The target was KhpA, a bacterial RNA-binding protein. The site addressed by the nanobody binder was a mostly helical surface, with hydrophobic side chains at its centre and polar and charged residues around them.

Target sequence: MKEFIEFIAKHLVDNPDTVQLEESTPDEKTIELTLKVGAEDVGKVIGKQGKTAQAMRTLLTAIAAKEGKRAILKILD

Starting nanobody sequence: EVQLVESGGGLVQPGGSLRLSCAASGFTFSNAVMGWFRQAPGQEREFVALIIVTDGYTDYSDSARGRFTISRDNAKNTVYLQMNSLKPEDTGVYFCAAFVVQRRRGPSLDFYWGQGTQVTVSS

Computed backbone of the complex, before any changes:
């Protein structure tokens, strides 16, 4: 799961080495990914009108569904 | 101009095999996460398999694991789904999907579907 979002984020940003991605399970039915990028790259991972973040959330939802879970993507500034 | 063209669907007996192909064009293939989704009549589209094109990292749904294999041929810009030990519950329309990173007019992640190819598993 985390590997797919990490690939995408590192290809979107100018500073791939600042990409940090942490996976957690806040409860039994939820997987949460927290994505942090350099401040200058935050707009690149959110995208115009949030479209890039939404596409990443679509991918996460598909993967999490294999375990009967919902996925949350948090993008930290 | 992005195109995803699926082929290889058809009618097959239970226990049989099919190989689906998705020919991709209109984007830099190495910038993609690609995969397959399927939709049975009256059901939502469900995840089957994903691949990171550049390094070959894959993931599968529980129903596909052990029976289906996703692969790619980077020289042909093509992703494959080898489906073995097919069951009637595998029947549906199989869609190629691409999550494409591009930076040409600023960075974006674009999501594309193919037209779908019908797979029917029935005796």
């Amino acid at each position: 799961m985390k590997e797919f979002i990490e690939f995408i984020a590192k290809h979107l940003v100018d500073n791939p080495d600042t990409v940090q991605l942490e996976e957690s399970t806040p409860d039994e039915k939820t997987i949460e990914l927290t994505l942090k990028v350099g401040a200058e790259d935050v707009g690149k991972v959110i995208g115009k009108q949030g479209k890039t973040a939404q596409a990443m959330r679509t991918l996460l939802t598909a993967i999490a569904a294999k375990e009967g879970k919902r996925a949350i993507l948090k993008i930290l500034d | 101009e992005v195109q995803l063209v699926e082929s290889g669907g058809g009618l097959v007996q239970p226990g049989g095999s099919l190989r689906l192909s998705c020919a991709a064009s209109g984007f830099t293939f190495s910038n993609a996460v690609m995969g397959w989704f399927r939709q049975a009549p009256g059901q939502e589209r469900e995840f089957v398999a994903l691949i990171i094109v550049t390094d070959g990292y894959t993931d599968y749904s529980d129903s596909a694991r052990g029976r289906f294999t996703i692969s790619r041929d980077n020289a042909k810009n093509t992703v494959y789904l080898q489906m073995n030990s097919l069951k009637p519950e595998d029947t549906g329309v199989y869609f190629c999907a691409a999550f494409v990173v591009q930076r040409r007019r600023g960075p974006s992640l674009d999501f594309y579907w193919g037209q779908g190819t019908q797979v029917t598993v029935s005796s």

All structures and binding outcomes described here were computed rather than measured. Residues were numbered sequentially along each chain, without an antibody numbering scheme. Each mutant was compared with its parent, the best design up to that point.

In the starting model, binder Val33 in CDR1 and Leu50 and Ile52 in CDR2 gathered around target Phe4. The binder's framework residues Phe37 and Phe47 lay against target Ala62, while CDR3 covered target residues from Ile8 to Asp14 and from Lys44 to Leu59.

Ser108Gly, in CDR3, left predicted binding about the same, and the starting design remained the parent. The serine only grazed target Leu12 and Thr52, as did the glycine, suggesting that the side chain contributed little to the interface.

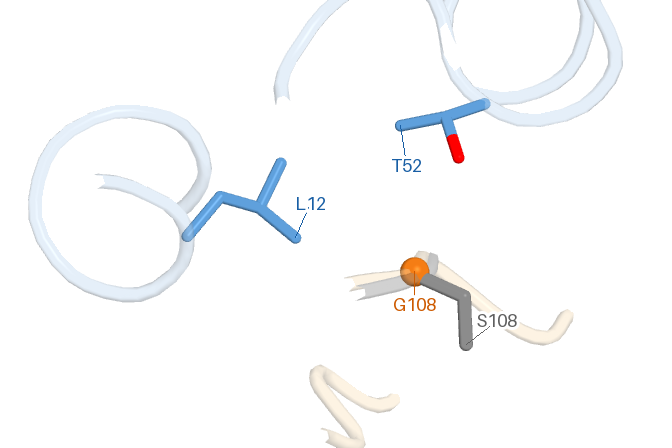
Binder change Ser108Gly, with the old side chain in gray, the new residue in orange and target Leu12 and Thr52 in blue. Dashes in these pictures mark polar contacts in a single prediction; the text goes by what most predictions agree on, which may be fewer bonds.

The CDR3 change Val101His was predicted to diminish binding and was not kept. The valine had nestled against target Ile8, His11 and Leu12, whereas the mutant could not be placed reliably on the target. A larger, more polar imidazole probably suited this mostly aliphatic patch poorly.

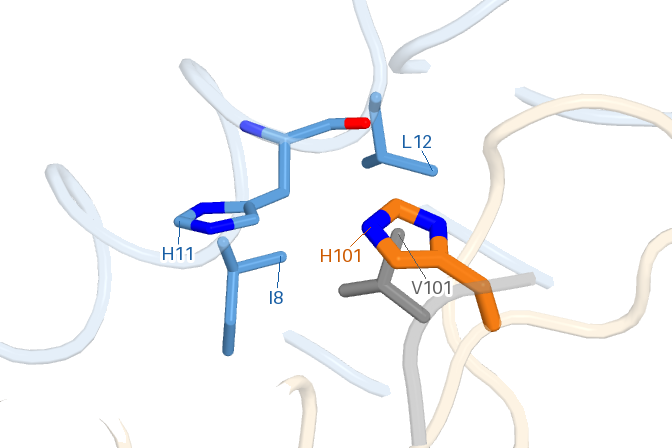
Val101His overlaid on the parent's pose, with target Ile8, His11 and Leu12.

Phe99Trp, also in CDR3, was predicted to boost binding, and this mutant became the parent. Phenylalanine had rested on target Leu59. Tryptophan retained that contact, extended to target Ala55 and formed a hydrogen bond to its backbone. The indole offers both a broader hydrophobic face and an NH donor that phenylalanine lacks, a likely explanation for the gain.

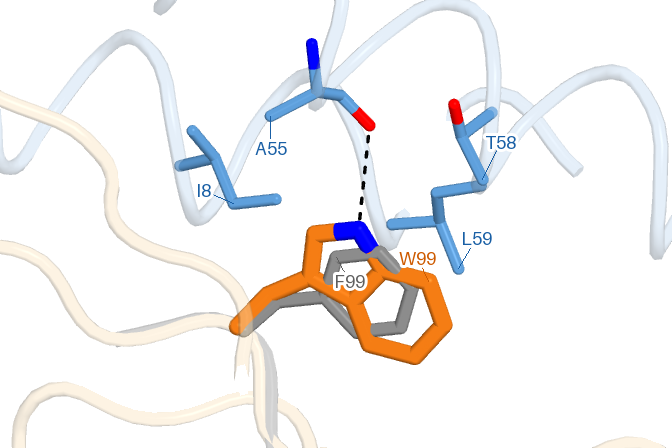
Phe99Trp with target Ile8, Ala55, Thr58 and Leu59.

Together, Ile52Val in CDR2 and Pro107Asn in CDR3 greatly diminished predicted binding. In the parent, the isoleucine contacted target Phe4 and Phe7, and the proline lay against target Leu12 and Lys44. The mutant gave no dependable model of the complex. Valine may have been too short to cover the aromatic rings, and asparagine may have loosened a loop that proline had stiffened, but the effects were not separated.

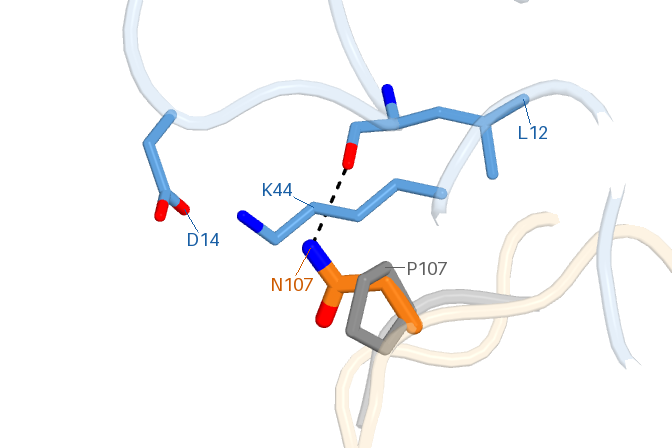
Pro107Asn with target Leu12, Asp14 and Lys44.

The mutant carrying Ile52Leu and Trp99Leu was predicted to diminish binding sharply, and its position on the target was uncertain. Leucine at binder position 99 could not supply the indole's hydrogen bond to target Ala55. At position 52 it preserved size but moved the branch point, possibly spoiling the fit against target Phe4 and Phe7. Either change could have been responsible.

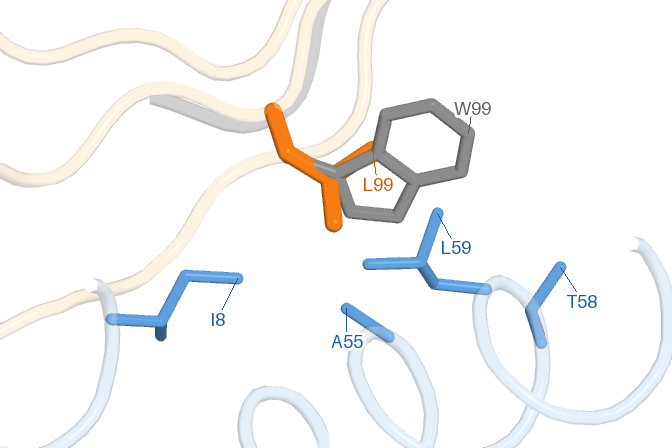
Trp99Leu with target Ile8, Ala55, Thr58 and Leu59.

Pairing Tyr57Glu in CDR2 with Val101His strongly diminished predicted binding. The tyrosine had hydrogen-bonded to target Glu3 and leaned on both Glu3 and Phe4. No reliable arrangement emerged for the mutant, but glutamate would have removed the ring and brought a negative charge near an acidic residue. That plausibly added to the penalty seen with Val101His alone in the previous parent.

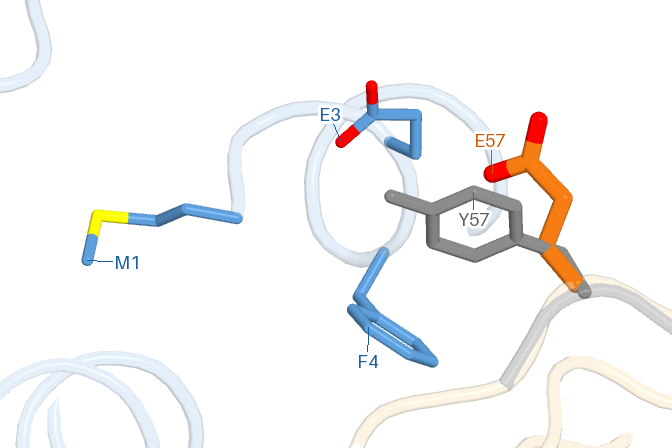
Tyr57Glu overlaid on the parent's pose, with target Met1, Glu3 and Phe4.

Leu50Lys with Pro107Leu was predicted to diminish binding severely, leaving the docking unresolved. Binder Leu50 had sat among target Phe4, Leu59 and Ile63, a hydrophobic cluster in which a lysine's charge would probably be costly to bury. Leucine at binder position 107 remained nonpolar, but lacked the ring that may have shaped the loop against target Leu12 and Lys44.

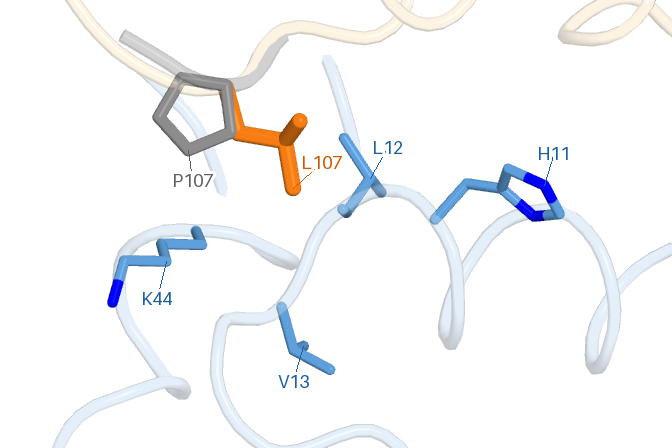
Pro107Leu overlaid on the parent's pose, with target His11, Leu12, Val13 and Lys44.

Combining Ser30Trp in CDR1 with Leu50Tyr diminished predicted binding. The serine had brushed target Phe7 and His11, and the tryptophan found no consistent partner. Binder Tyr50 kept target Phe4 but lost Leu59 and Ile63, which binder Phe47 picked up as it left target Lys66. Binder Tyr57 and Asp59 also lost contact with target Phe4, although binder Arg103 gained a hydrogen bond to the backbone of target Val13. The rearrangement suggested that tyrosine fitted the leucine's space poorly, though neither change was tested alone.

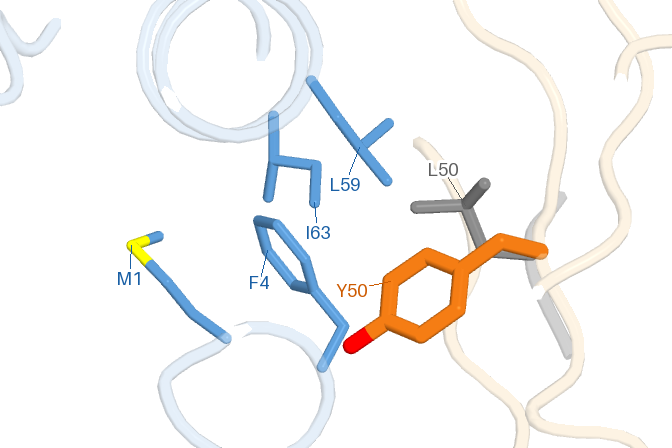
Leu50Tyr with target Met1, Phe4, Leu59 and Ile63.

Ile52Pro and Val101Ile were jointly predicted to diminish binding. Proline held on to target Phe4 but not Phe7, while the new isoleucine kept target Ile8 and His11 and exchanged Leu12 for Phe7. Elsewhere, binder Val53 replaced Val33 against target Phe7, binder Phe111 gained contact with target Thr58, and binder Tyr57 lost its hydrogen bond and packing with target Glu3. Proline's restricted backbone may have distorted CDR2, obscuring any effect of the other change.

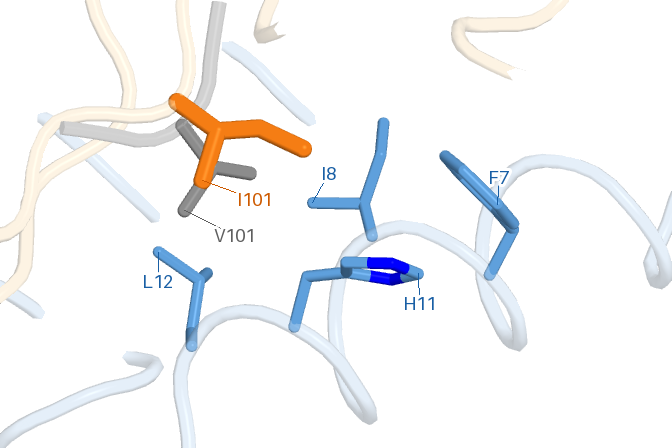
Val101Ile with target Phe7, Ile8, His11 and Leu12.

With Thr54Ser in CDR2 and Trp99Asp, predicted binding was greatly diminished, and the complex could not be modelled with confidence. The threonine had only skimmed target Phe7, whereas the tryptophan had covered target Ala55 and Leu59. Aspartate seemed the likelier cause, since a short carboxylate can neither cover such a nonpolar surface nor donate a hydrogen bond to a backbone carbonyl.

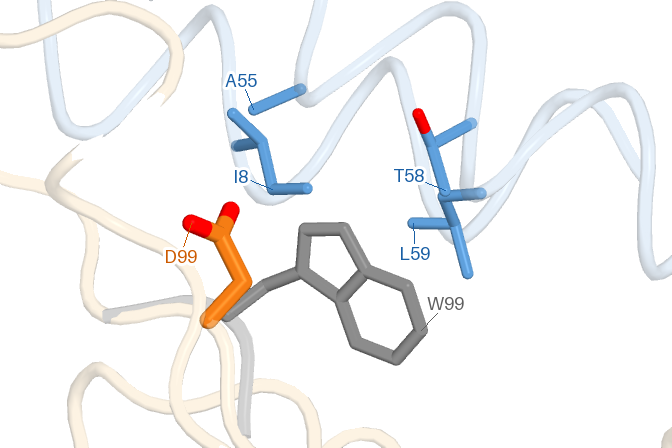
Trp99Asp overlaid on the parent's pose, with target Ile8, Ala55, Thr58 and Leu59.

Ile52Tyr, combined with Arg103Phe in CDR3, was predicted to diminish binding steeply. No trustworthy pose was obtained. Tyrosine may have crowded target Phe4 and Phe7 where isoleucine had fitted, and phenylalanine's side chain could not reproduce the arginine's hydrogen bond to the backbone of target His11.

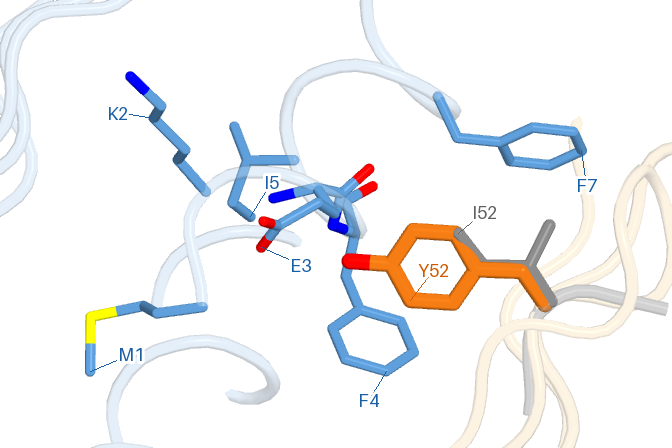
Ile52Tyr overlaid on the parent's pose, with target residues including Glu3, Phe4, Ile5 and Phe7.

Introducing Asp59Asn in CDR2 alongside Trp99Leu greatly diminished predicted binding. The neutral asparagine still touched target Phe4 but gave up the salt bridge to target Lys66. The leucine contacted target Leu59 without the packing or hydrogen bond at Ala55. Binder Val33 also lost target Ile8, and binder Leu109 lost its backbone hydrogen bond to target Thr52. In the binder framework, Glu46 formed a salt bridge with target Lys66, Ser61 met the same lysine, the like-charged Arg65 was no longer near it, and Phe47 reached target Ile63. These adjustments apparently did not make up for the losses.

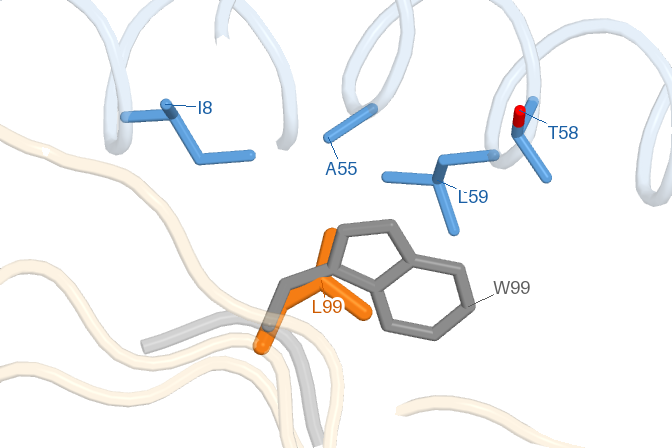
Trp99Leu beside target Ile8, Ala55, Thr58 and Leu59.

The CDR3 pair Val101Ile and Phe111Leu was predicted to boost binding, and both changes joined Phe99Trp in the new parent. Binder Ile101 again retained target Ile8 and His11 while reaching Phe7 in place of Leu12. Binder Phe111 had made no persistent contact in the outgoing parent, whereas leucine settled against target Thr58. A slightly longer side chain at one position and a smaller, more flexible one at the other may have improved the nonpolar fit, but their shares of the gain were unknown.

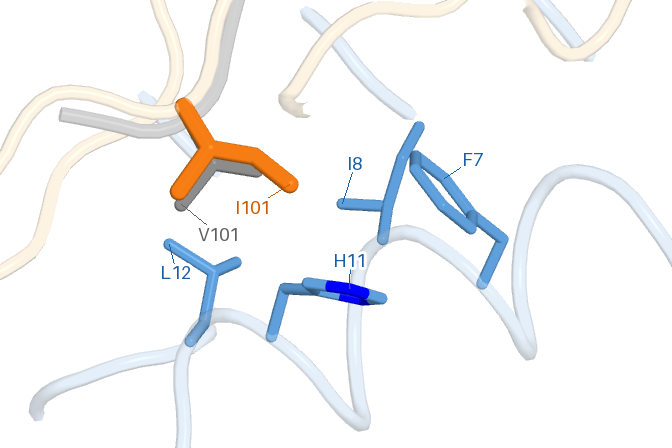
Val101Ile beside target Phe7, Ile8, His11 and Leu12.

Leu50Phe with Trp99Asn sharply diminished predicted binding and yielded no convincing placement. In the parent, the leucine met target Phe4, Leu59 and Ile63, and the tryptophan spanned target Ala55, Thr58 and Leu59 while bonding to the Ala55 backbone. A rigid phenyl ring may have been too bulky for the first site. At the second, asparagine could in principle donate a hydrogen bond, but lacked the indole's reach and surface.

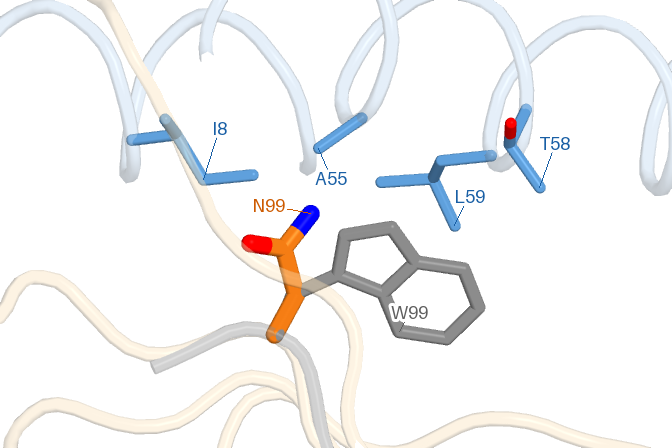
Trp99Asn overlaid on the parent's pose, with target Ile8, Ala55, Thr58 and Leu59.

The CDR2 pair Leu50Ile and Ile52Phe was predicted to diminish binding greatly. Binder position 50 kept target Leu59 but lost Phe4 and Ile63, and position 52 kept target Phe4 but lost Phe7. Binder Val33 also came away from target Phe7 and Ile8, and binder Tyr57 no longer hydrogen-bonded to target Glu3. One interpretation was that the added ring pushed this target helix away from its usual partners.

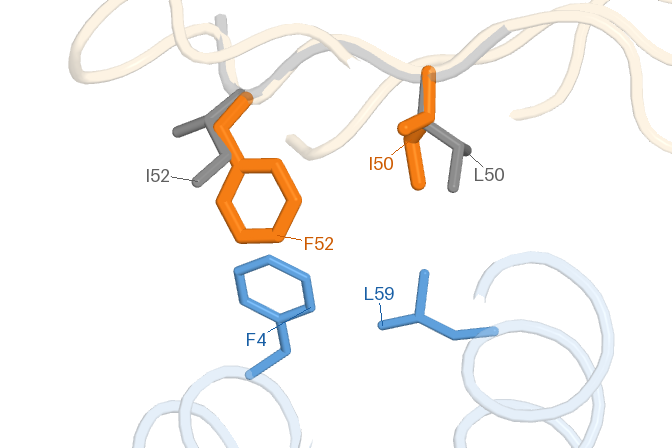
Ile52Phe and Leu50Ile with target Phe4 and Leu59, the parent being overlaid on the mutant's pose.

Leu50Ile with Thr54Ser boosted predicted binding, and both changes were kept. Here isoleucine contacted target Phe4, Leu59 and Ile63 just as leucine had, and serine, like threonine, only grazed target Phe7. The contacts therefore did not explain the gain. The result did suggest that the preceding mutant had suffered from Ile52Phe, alone or in combination with Leu50Ile.

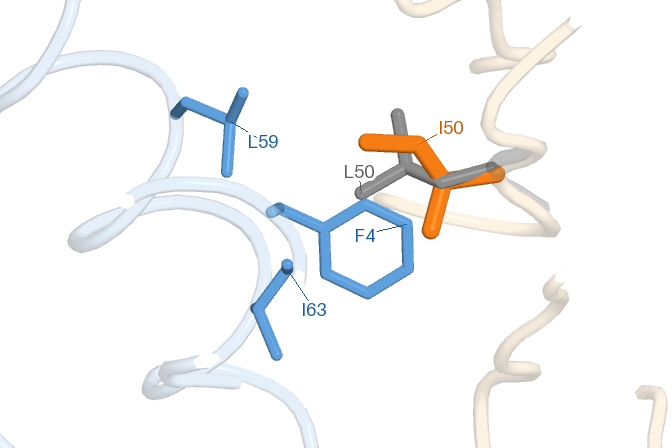
Leu50Ile with target Phe4, Leu59 and Ile63.

This mutant was the best design overall, carrying Leu50Ile, Thr54Ser, Phe99Trp, Val101Ile and Phe111Leu. Together these changes were predicted to boost binding greatly over the start, and the interface was modelled with moderate confidence.

Final nanobody sequence: EVQLVESGGGLVQPGGSLRLSCAASGFTFSNAVMGWFRQAPGQEREFVAIIIVSDGYTDYSDSARGRFTISRDNAKNTVYLQMNSLKPEDTGVYFCAAWVIQRRRGPSLDLYWGQGTQVTVSS

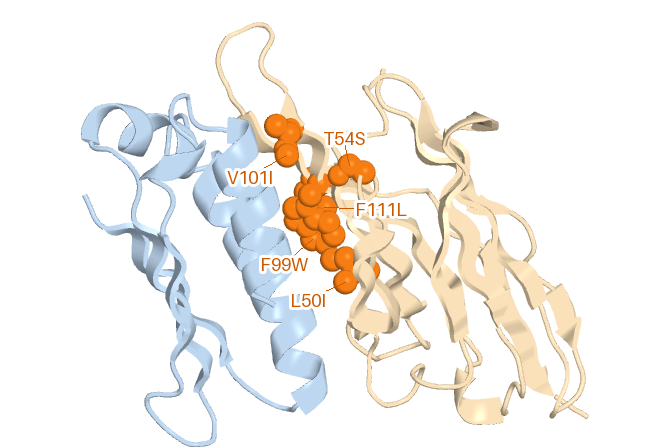
The whole final complex, with the target in pale blue, the binder in pale orange and side chains that differ from the start as orange spheres.

Overall, the predictions favored a closely fitted hydrophobic surface over target Phe4, Phe7, Ile8, Leu59 and Ile63. The clearest preference was for tryptophan at binder position 99, combining broad packing with a hydrogen bond to the target Ala55 backbone. Branched aliphatic residues were favored at binder positions 50, 52 and 101, all isoleucine in the best design, along with leucine at 111, although most of this evidence came from paired changes. Binder Val33, Phe37, Phe47 and Leu109 supplied further packing but were never varied. Around that core, the favored designs retained binder Tyr57 against target Glu3, binder Asp59 opposite target Lys66, binder Pro107 on target Leu12 and Lys44, and binder Arg103, which in the final model bonded to the backbone of target His11 and Leu12 and paired with Asp14.

The predictions disfavored histidine at binder position 101. They also disfavored every combination that put lysine or an aromatic ring at position 50, replaced Ile52, shrank Trp99, or removed Tyr57, Asp59, Arg103 or Pro107 from the binder. Hydrophobicity alone thus appeared insufficient, and predicted binding was best when nonpolar side chains matched the available space and the surrounding polar contacts were preserved.